Client: The target is the DNA polymerase-3 subunit delta from Streptomyces, or possibly one domain of it: MLKVPLRVADVGGCLKAAQELIDTATDDAKQLAEEVDAKETEDLKAALGAVAGGRMPRGTAGAMKELEDKQKRRKTRTQRDSLDLALTELTGFYRDVLALQLGSKLAIANVDVQDSLDRIAESSTPTQTLRRIESVIACREAMDRNVAPLLAVEAMTMALRAG

My starting design is a 79-residue minibinder: QSLFLKILNVLYSLILVDGDVVLNQKDPKKKEASYDFMLAIYDRIKREAAEQPSLSKDEEDLIKKIESFVDYVSKKYNQ

A model of the two together, with the target as the first chain:
Amino acid sequence: MLKVPLRVADVGGCLKAAQELIDTATDDAKQLAEEVDAKETEDLKAALGAVAGGRMPRGTAGAMKELEDKQKRRKTRTQRDSLDLALTELTGFYRDVLALQLGSKLAIANVDVQDSLDRIAESSTPTQTLRRIESVIACREAMDRNVAPLLAVEAMTMALRAG
Amino acid sequence: QSLFLKILNVLYSLILVDGDVVLNQKDPKKKEASYDFMLAIYDRIKREAAEQPSLSKDEEDLIKKIESFVDYVSKKYNQ
């Protein structure tokens, strides 16, 4: 996540950074869902009278579809939560940049990326940093309005490049 | 909505985060850091506002809200 500020130097870098964020969130959602979804499916099959790993009794397709739809919605929420965390971390990065630009070194939370903070702080103005924070907020708002996540994140990385 | 109003809203959200740390954090070093940053943000708001040819009602109202919050946190910090 915190590599994005250094990777938006050109349009190709912006698109790559956006795809990487989405891929990471997708992978997180897959990992979290894998065991839980399988167990829920087996538990419902057992409750509906199926043998383990076996055939479904007649008239159960509706219940199985309802579970499948629930699992899809949960996976989408999990992906969204991973993206929200990533956007929060990115806001924290630019908050630290602003702290350096305003002379308040005591407020730095992301000490493990100090070189990146210094580089960005020296190559930008406080006004650019504030516009970058606004762009991250706008990305979250766009996803709240059901803009496709890749499109919202691509727009954000382009705005971060422009500053 | 004007660019300055958007900037003010970002600055306000940062002030709220750091003000909350000042009010609720137990670690004195973390309180001091957040207090210093909150004051630095407020100083920036005052300089930016002075550079505007005029302020809209919404901008004036938000600056007053920010000032009231900063004053409240400052009083609590200095008890």

Where does it sit?

Consultant: On a mostly helical patch, where target Leu98, Ala99, Leu102, Leu106, Ala107, Pro126, Leu130 and Ile133 offer nonpolar surface alongside Arg95, Glu134 and a loop bearing Ser104. The binder meets it with Val10, Leu11, Leu14 and Asp18 on helix 1, and Ala33, Phe37, Ala40 and Arg44 on helix 2. However plausible they sound, the structures and binding effects are all computed, not measured.

Client: Taking that design as the baseline, should mutating binder Ser34 to Glu weaken binding?

Consultant: Yes, it is predicted to bind worse. Ser34, on helix 2, only grazes target Arg95. Glutamate might seem a natural partner for arginine, but the variant has no reliable pose, so the cause is unclear.

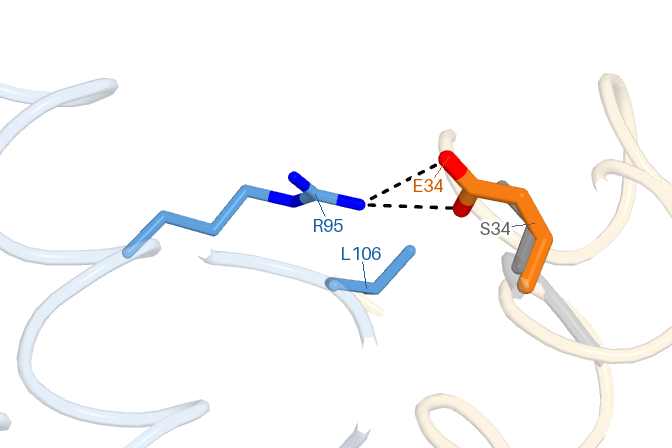
Ser34 to Glu near target Arg95 and Leu106, with the old side chain gray, the new one orange and target residues blue. Here and below, any dashes link polar atoms that lie close in one sampled model; the text follows the consensus of the predictions, so the two can differ.

Client: Is Phe37 to Ala worth pursuing?

Consultant: No, predicted binding is worse. The ring lies against target Arg95, Leu98, Ala99, Ser104 and Ala107. A methyl group probably leaves that space unfilled, and no dependable pose emerges.

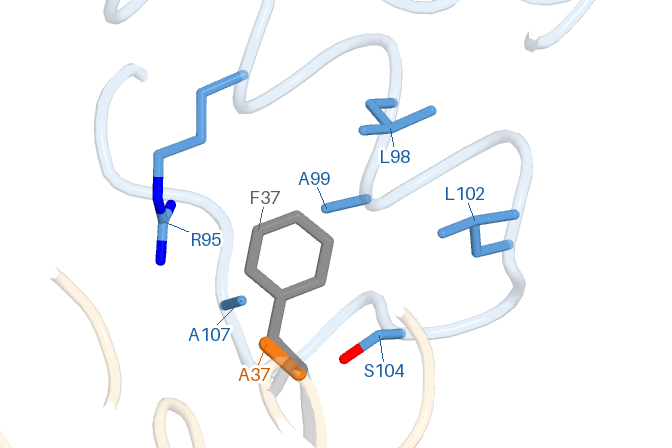
Phe37 to Ala, overlaid on the baseline pose, near target Arg95, Leu98 and Ala99.

Client: True or false: Asp18 to Glu with Phe37 to Asn would favor binding.

Consultant: False; the pair is expected to disfavor it, and its placement is uncertain. Lengthening Asp18 could disturb its salt bridge to target Arg95, while polar asparagine seems ill suited to the ring's greasy surroundings. Either could be responsible.

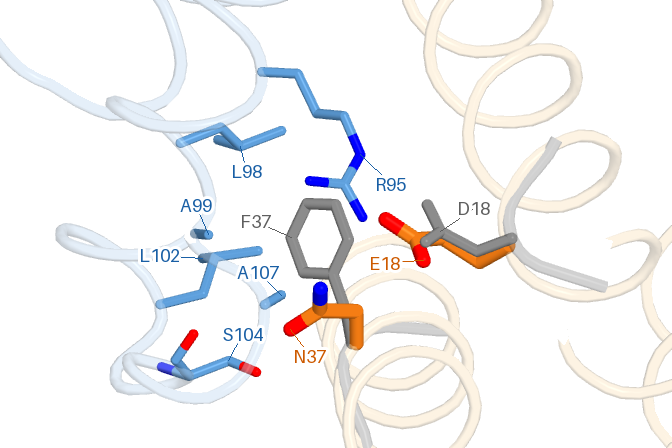
Asp18 to Glu and Phe37 to Asn, overlaid on the baseline pose, near target Arg95 and Leu98.

Client: Should Ala33 to Glu bind worse than the baseline?

Consultant: Yes, the prediction is worse. Ala33 rests against target Leu106, where a longer, charged side chain may not fit, though there is no trustworthy pose to confirm that.

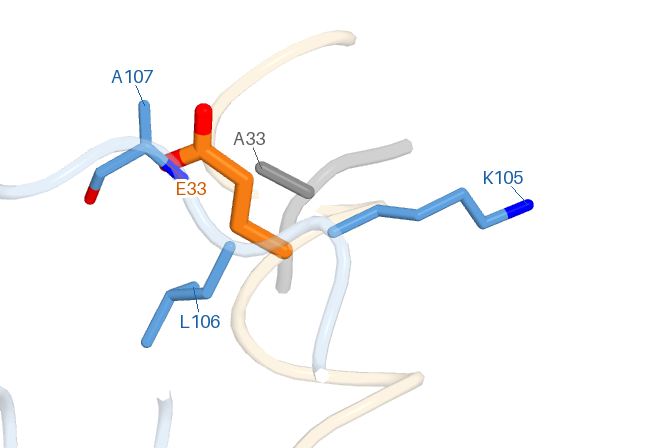
Ala33 to Glu beside target Lys105, Leu106 and Ala107.

Client: Is Val17 to Ser worth pursuing?

Consultant: Yes, it is predicted to bind better and becomes the baseline. Neither side chain at this helix 1 position touches the target consistently, so contacts don't explain the gain.

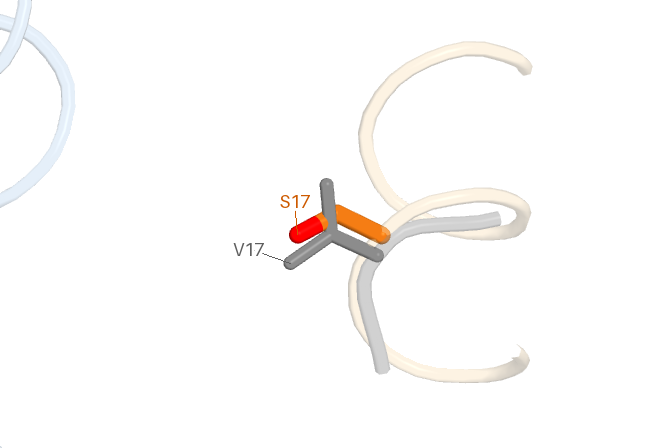
Val17 to Ser, with no target residue close enough to draw.

Client: True or false: Ala33 to Gly would favor binding.

Consultant: True, by a large predicted margin, and it joins Ser17 in the baseline. Alanine presses against target Leu106 and Ala107, whereas glycine just brushes them. Together with the glutamate result, this suggests a tight spot where removing the side chain lets helix 2 settle better.

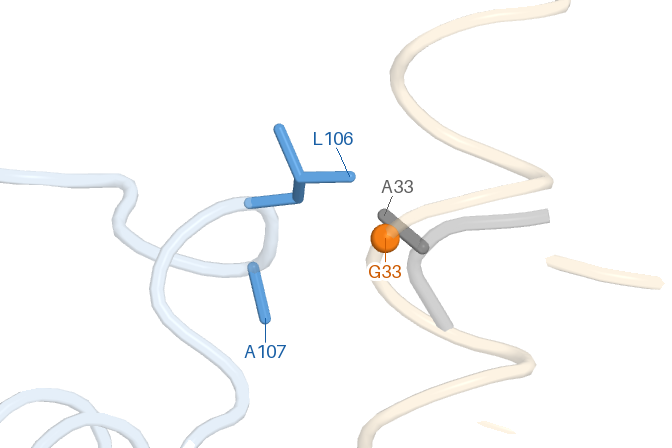
Ala33 to Gly beside target Leu106 and Ala107.

Client: Should Val10 to Ile with Phe37 to Ile bind worse?

Consultant: Yes, far worse by prediction, with no convincing pose. Val10 sits against target Ile133 and Glu134, where extra bulk might crowd it. Isoleucine branches close to the backbone and may also fill the ring's space poorly. The two effects can't be separated.

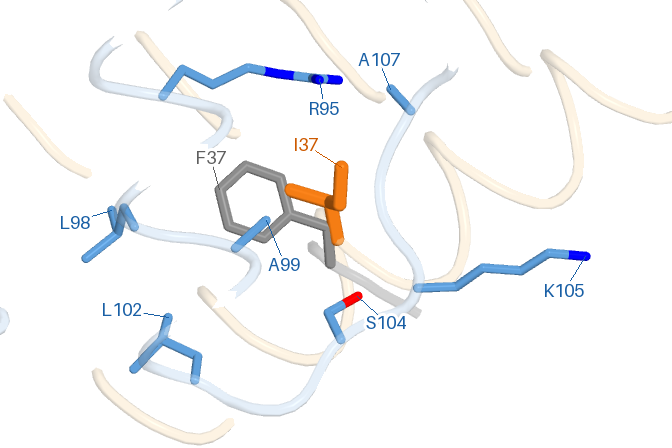
Phe37 to Ile near target Arg95, Leu98 and Ala99.

Client: Is Lys6 to Arg with Arg44 to Tyr worth pursuing?

Consultant: Yes, predicted binding improves, and both enter the baseline. Lys6 has no stable contact, but Arg6 lies along target Glu134 and forms a salt bridge with it. Tyr44 gives up arginine's hydrogen bond to target Thr127, keeps Pro126 and adds Leu102, nonpolar neighbors that suit a ring. Binder Phe37 also gains a backbone hydrogen bond with target Ser104. Neither mutation can take sole credit.

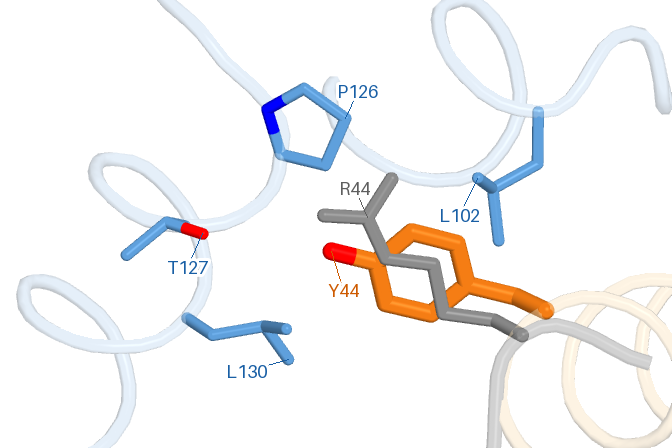
Arg44 to Tyr near target Leu102, Pro126, Thr127 and Leu130.

Client: True or false: Glu51 to Lys would favor binding.

Consultant: False; predicted binding is about the same, so the baseline stands. This helix 2 position makes no lasting target contact with either charge.

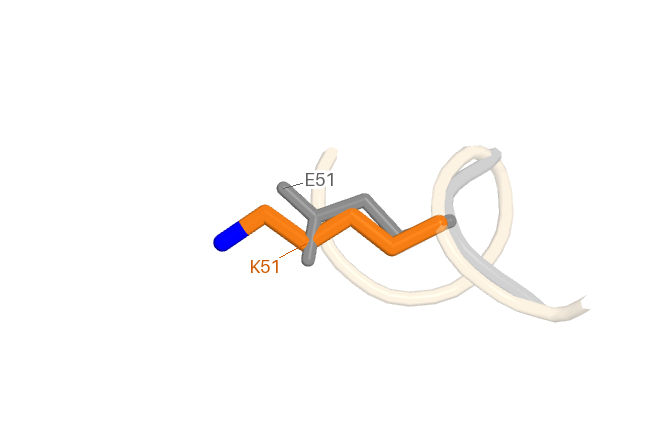
Glu51 to Lys, with no target residue near enough to show.

Client: Should Val10 to Arg bind worse?

Consultant: Yes, it is modelled as worse. Valine nestles among target Leu130, Ile133 and Glu134. Arginine gains a salt bridge to Glu134 but loses Ile133, while binder Arg6, Ile7 and Leu14 also lose packing. The new charge pair, and a new contact from binder Asp36 to target Leu106, apparently don't repay the poorer fit.

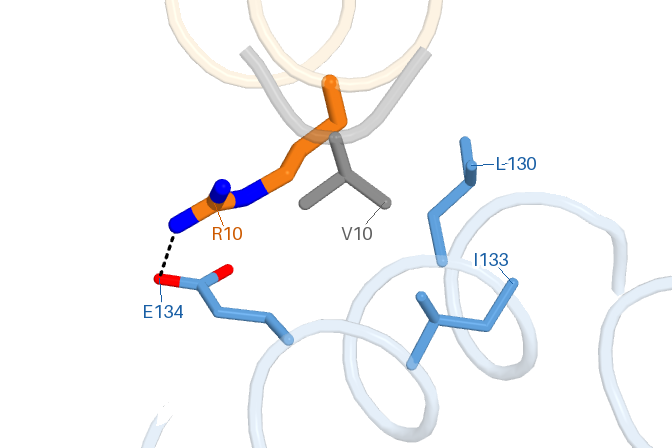
Val10 to Arg among target Leu130, Ile133 and Glu134.

Client: Is Phe37 to Leu worth pursuing?

Consultant: Not for binding; the prediction hardly changes, so Phe37 stays. Leucine keeps the backbone hydrogen bond and most of the ring's contacts. It loses target Leu98, which binder Ile41 picks up, and binder Leu14 loses target Arg95. A sizable hydrophobe of suitable shape seems sufficient, aromatic or not.

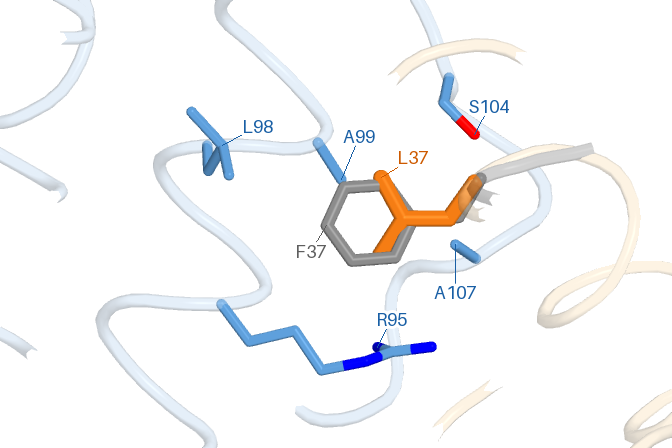
Phe37 to Leu near target Arg95, Leu98, Ala99, Ser104 and Ala107.

Client: True or false: Asp36 to Pro would favor binding.

Consultant: False; binding is expected to be much the same, and it isn't adopted. The hydrogen bond from Asp36 to target Ser104 gives way to a glancing touch, and binder Glu32 loses target Leu106. Those contacts look dispensable, and helix 2 seems to tolerate proline here.

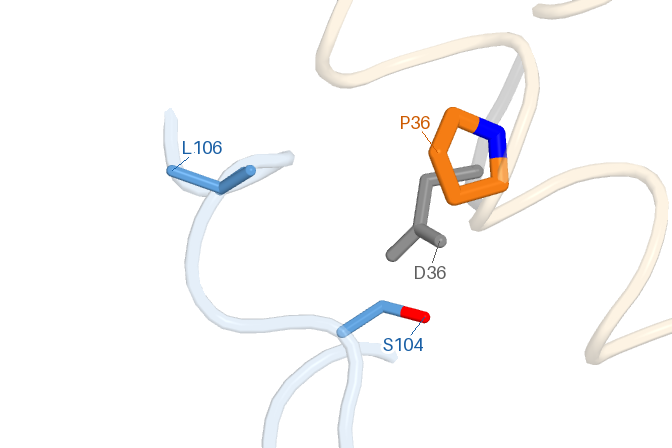
Asp36 to Pro beside target Ser104 and Leu106.

Client: Should Ile7 to Lys with Asn9 to Lys bind worse?

Consultant: No, it is predicted to roughly match the baseline, which stays. Like isoleucine, Lys7 lies against target Leu130, and it adds packing and a hydrogen bond with Thr127. Binder Arg6 loses packing on target Glu134, perhaps offsetting that. Position 9 makes no regular contact either way.

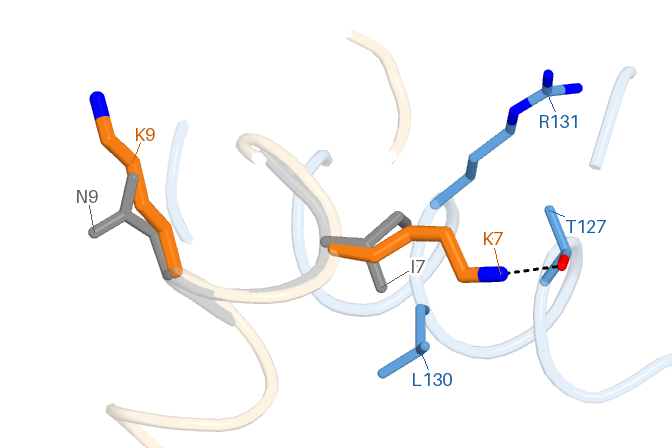
Ile7 to Lys and Asn9 to Lys, with target Thr127, Leu130 and Arg131.

Client: Is Leu14 to Lys worth pursuing?

Consultant: No, predicted binding is far worse, with no credible pose. Leu14 fits between target Arg95 and Ile133. Lysine would likely bring a positive charge onto nonpolar surface, right beside another positive charge.

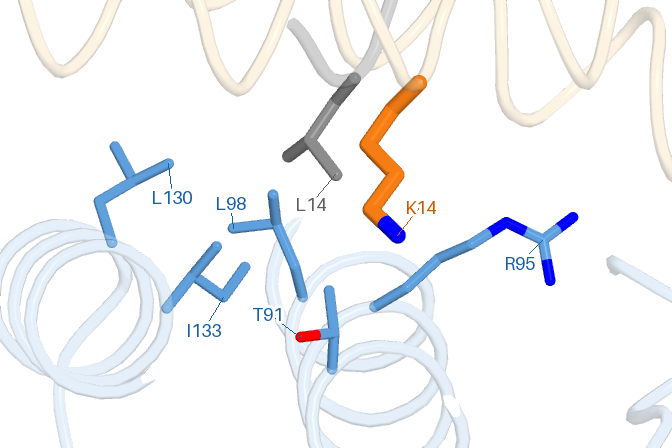
Leu14 to Lys near target Arg95, Leu98 and Ile133.

Client: True or false: Arg6 to His with Asp18 to Ala would favor binding.

Consultant: False; the predictions disfavor it. His6 offers target Glu134 a hydrogen bond in place of a salt bridge, and Ala18 no longer engages target Arg95. Binder Leu14 also loses Arg95, and helix 2 reshuffles its contacts around target Lys105 to Ala107. The lost charge pairs are a plausible cause, though their shares are unknown.

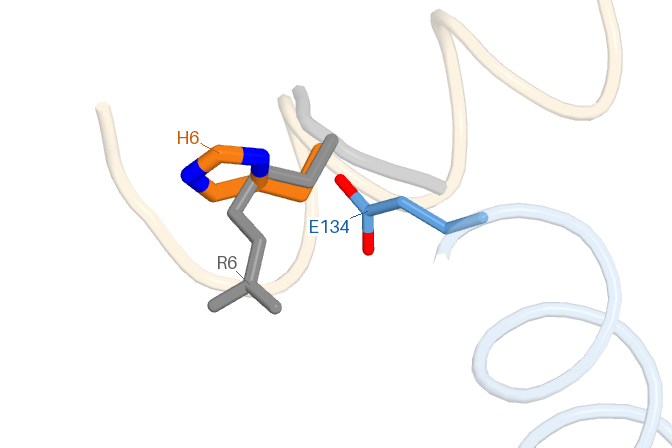
Arg6 to His beside target Glu134.

Client: Should Glu32 to Lys bind worse?

Consultant: No, the computed binding is about equal, and Glu32 stays. Glutamate leans on target Leu106 while lysine only skims it, suggesting that this contact contributes little.

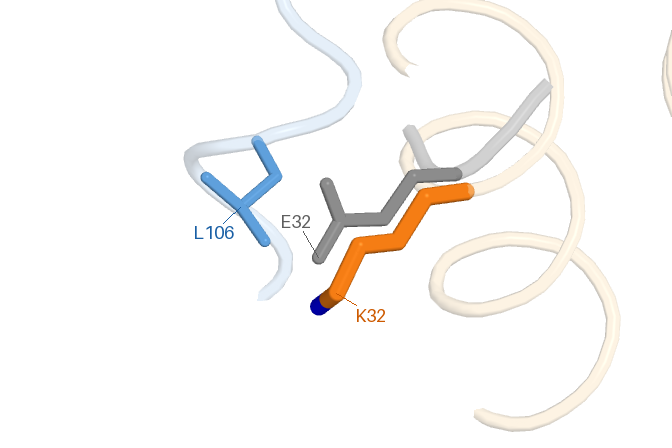
Glu32 to Lys beside target Leu106.

Client: Is Val10 to Trp worth pursuing?

Consultant: No, it is expected to bind worse. Tryptophan keeps target Leu130 and Glu134 and reaches Arg131, but loses Ile133, just as arginine does. The spot seems to need a compact side chain.

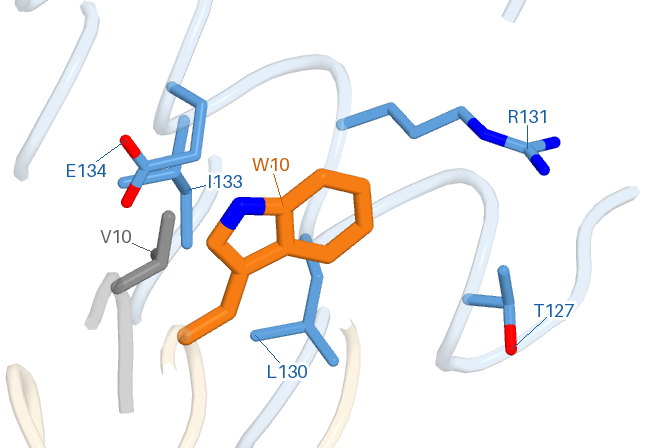
Val10 to Trp near target Leu130, Arg131, Ile133 and Glu134.

Client: True or false: Ile41 to Pro would favor binding.

Consultant: False; predicted binding is far worse, and the pose is unresolved. Ile41 makes only light contact with target Leu102, so lost packing explains little. More likely, proline distorts helix 2 between Phe37 and Tyr44.

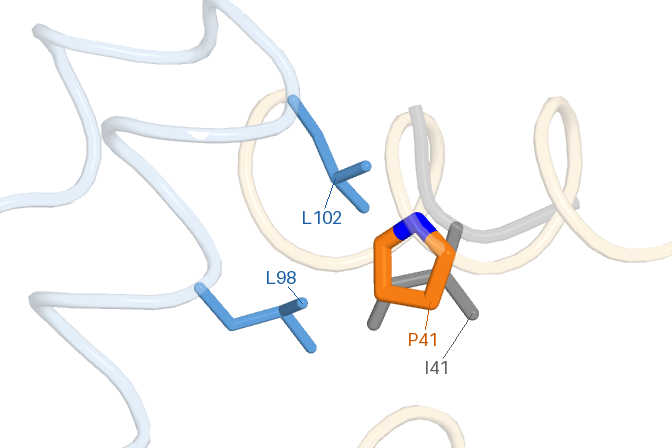
Ile41 to Pro, overlaid on the baseline pose, near target Leu98 and Leu102.

Client: Which design comes out best?

Consultant: The one combining Lys6 to Arg, Val17 to Ser, Ala33 to Gly and Arg44 to Tyr. It is predicted to bind far better than the start, with a confidently modelled interface: QSLFLRILNVLYSLILSDGDVVLNQKDPKKKEGSYDFMLAIYDYIKREAAEQPSLSKDEEDLIKKIESFVDYVSKKYNQ

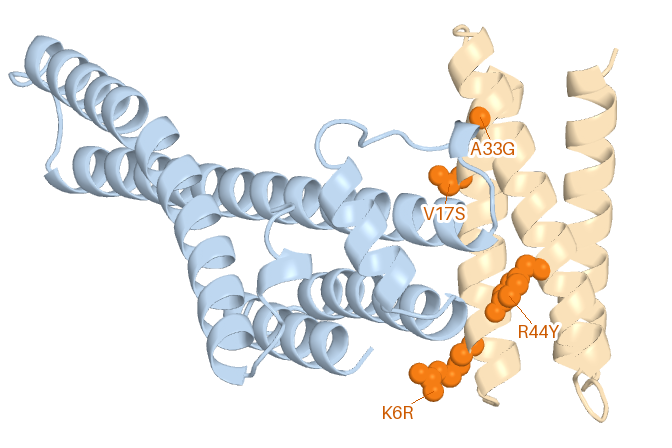
The whole final complex, with the target pale blue, the binder pale orange and side chains that differ from the start as orange spheres.

Client: So what does this target want from a binder?

Consultant: The predictions favor a fitted hydrophobic center. On helix 1, that means compact Val10 against target Leu130 and Ile133, Leu11 on Leu130, and Leu14 between Arg95 and Ile133. On helix 2, it means phenylalanine or leucine at 37, by target Arg95 and Ala99, and glycine at 33, facing target Leu106 and Ala107.

Around that center, they favor Arg6 opposite target Glu134, Asp18 opposite Arg95, and Tyr44 on Leu102 and Pro126, although none is tested alone. Ser17 is favored for reasons the contacts don't reveal, while binder positions 7, 9, 32, 36 and 51 tolerate the changes tried.

They argue against bulky residues at 10, lysine at 14, glutamate at 33 or 34, alanine at 37 and proline at 41, and against trading close nonpolar packing for an extra salt bridge.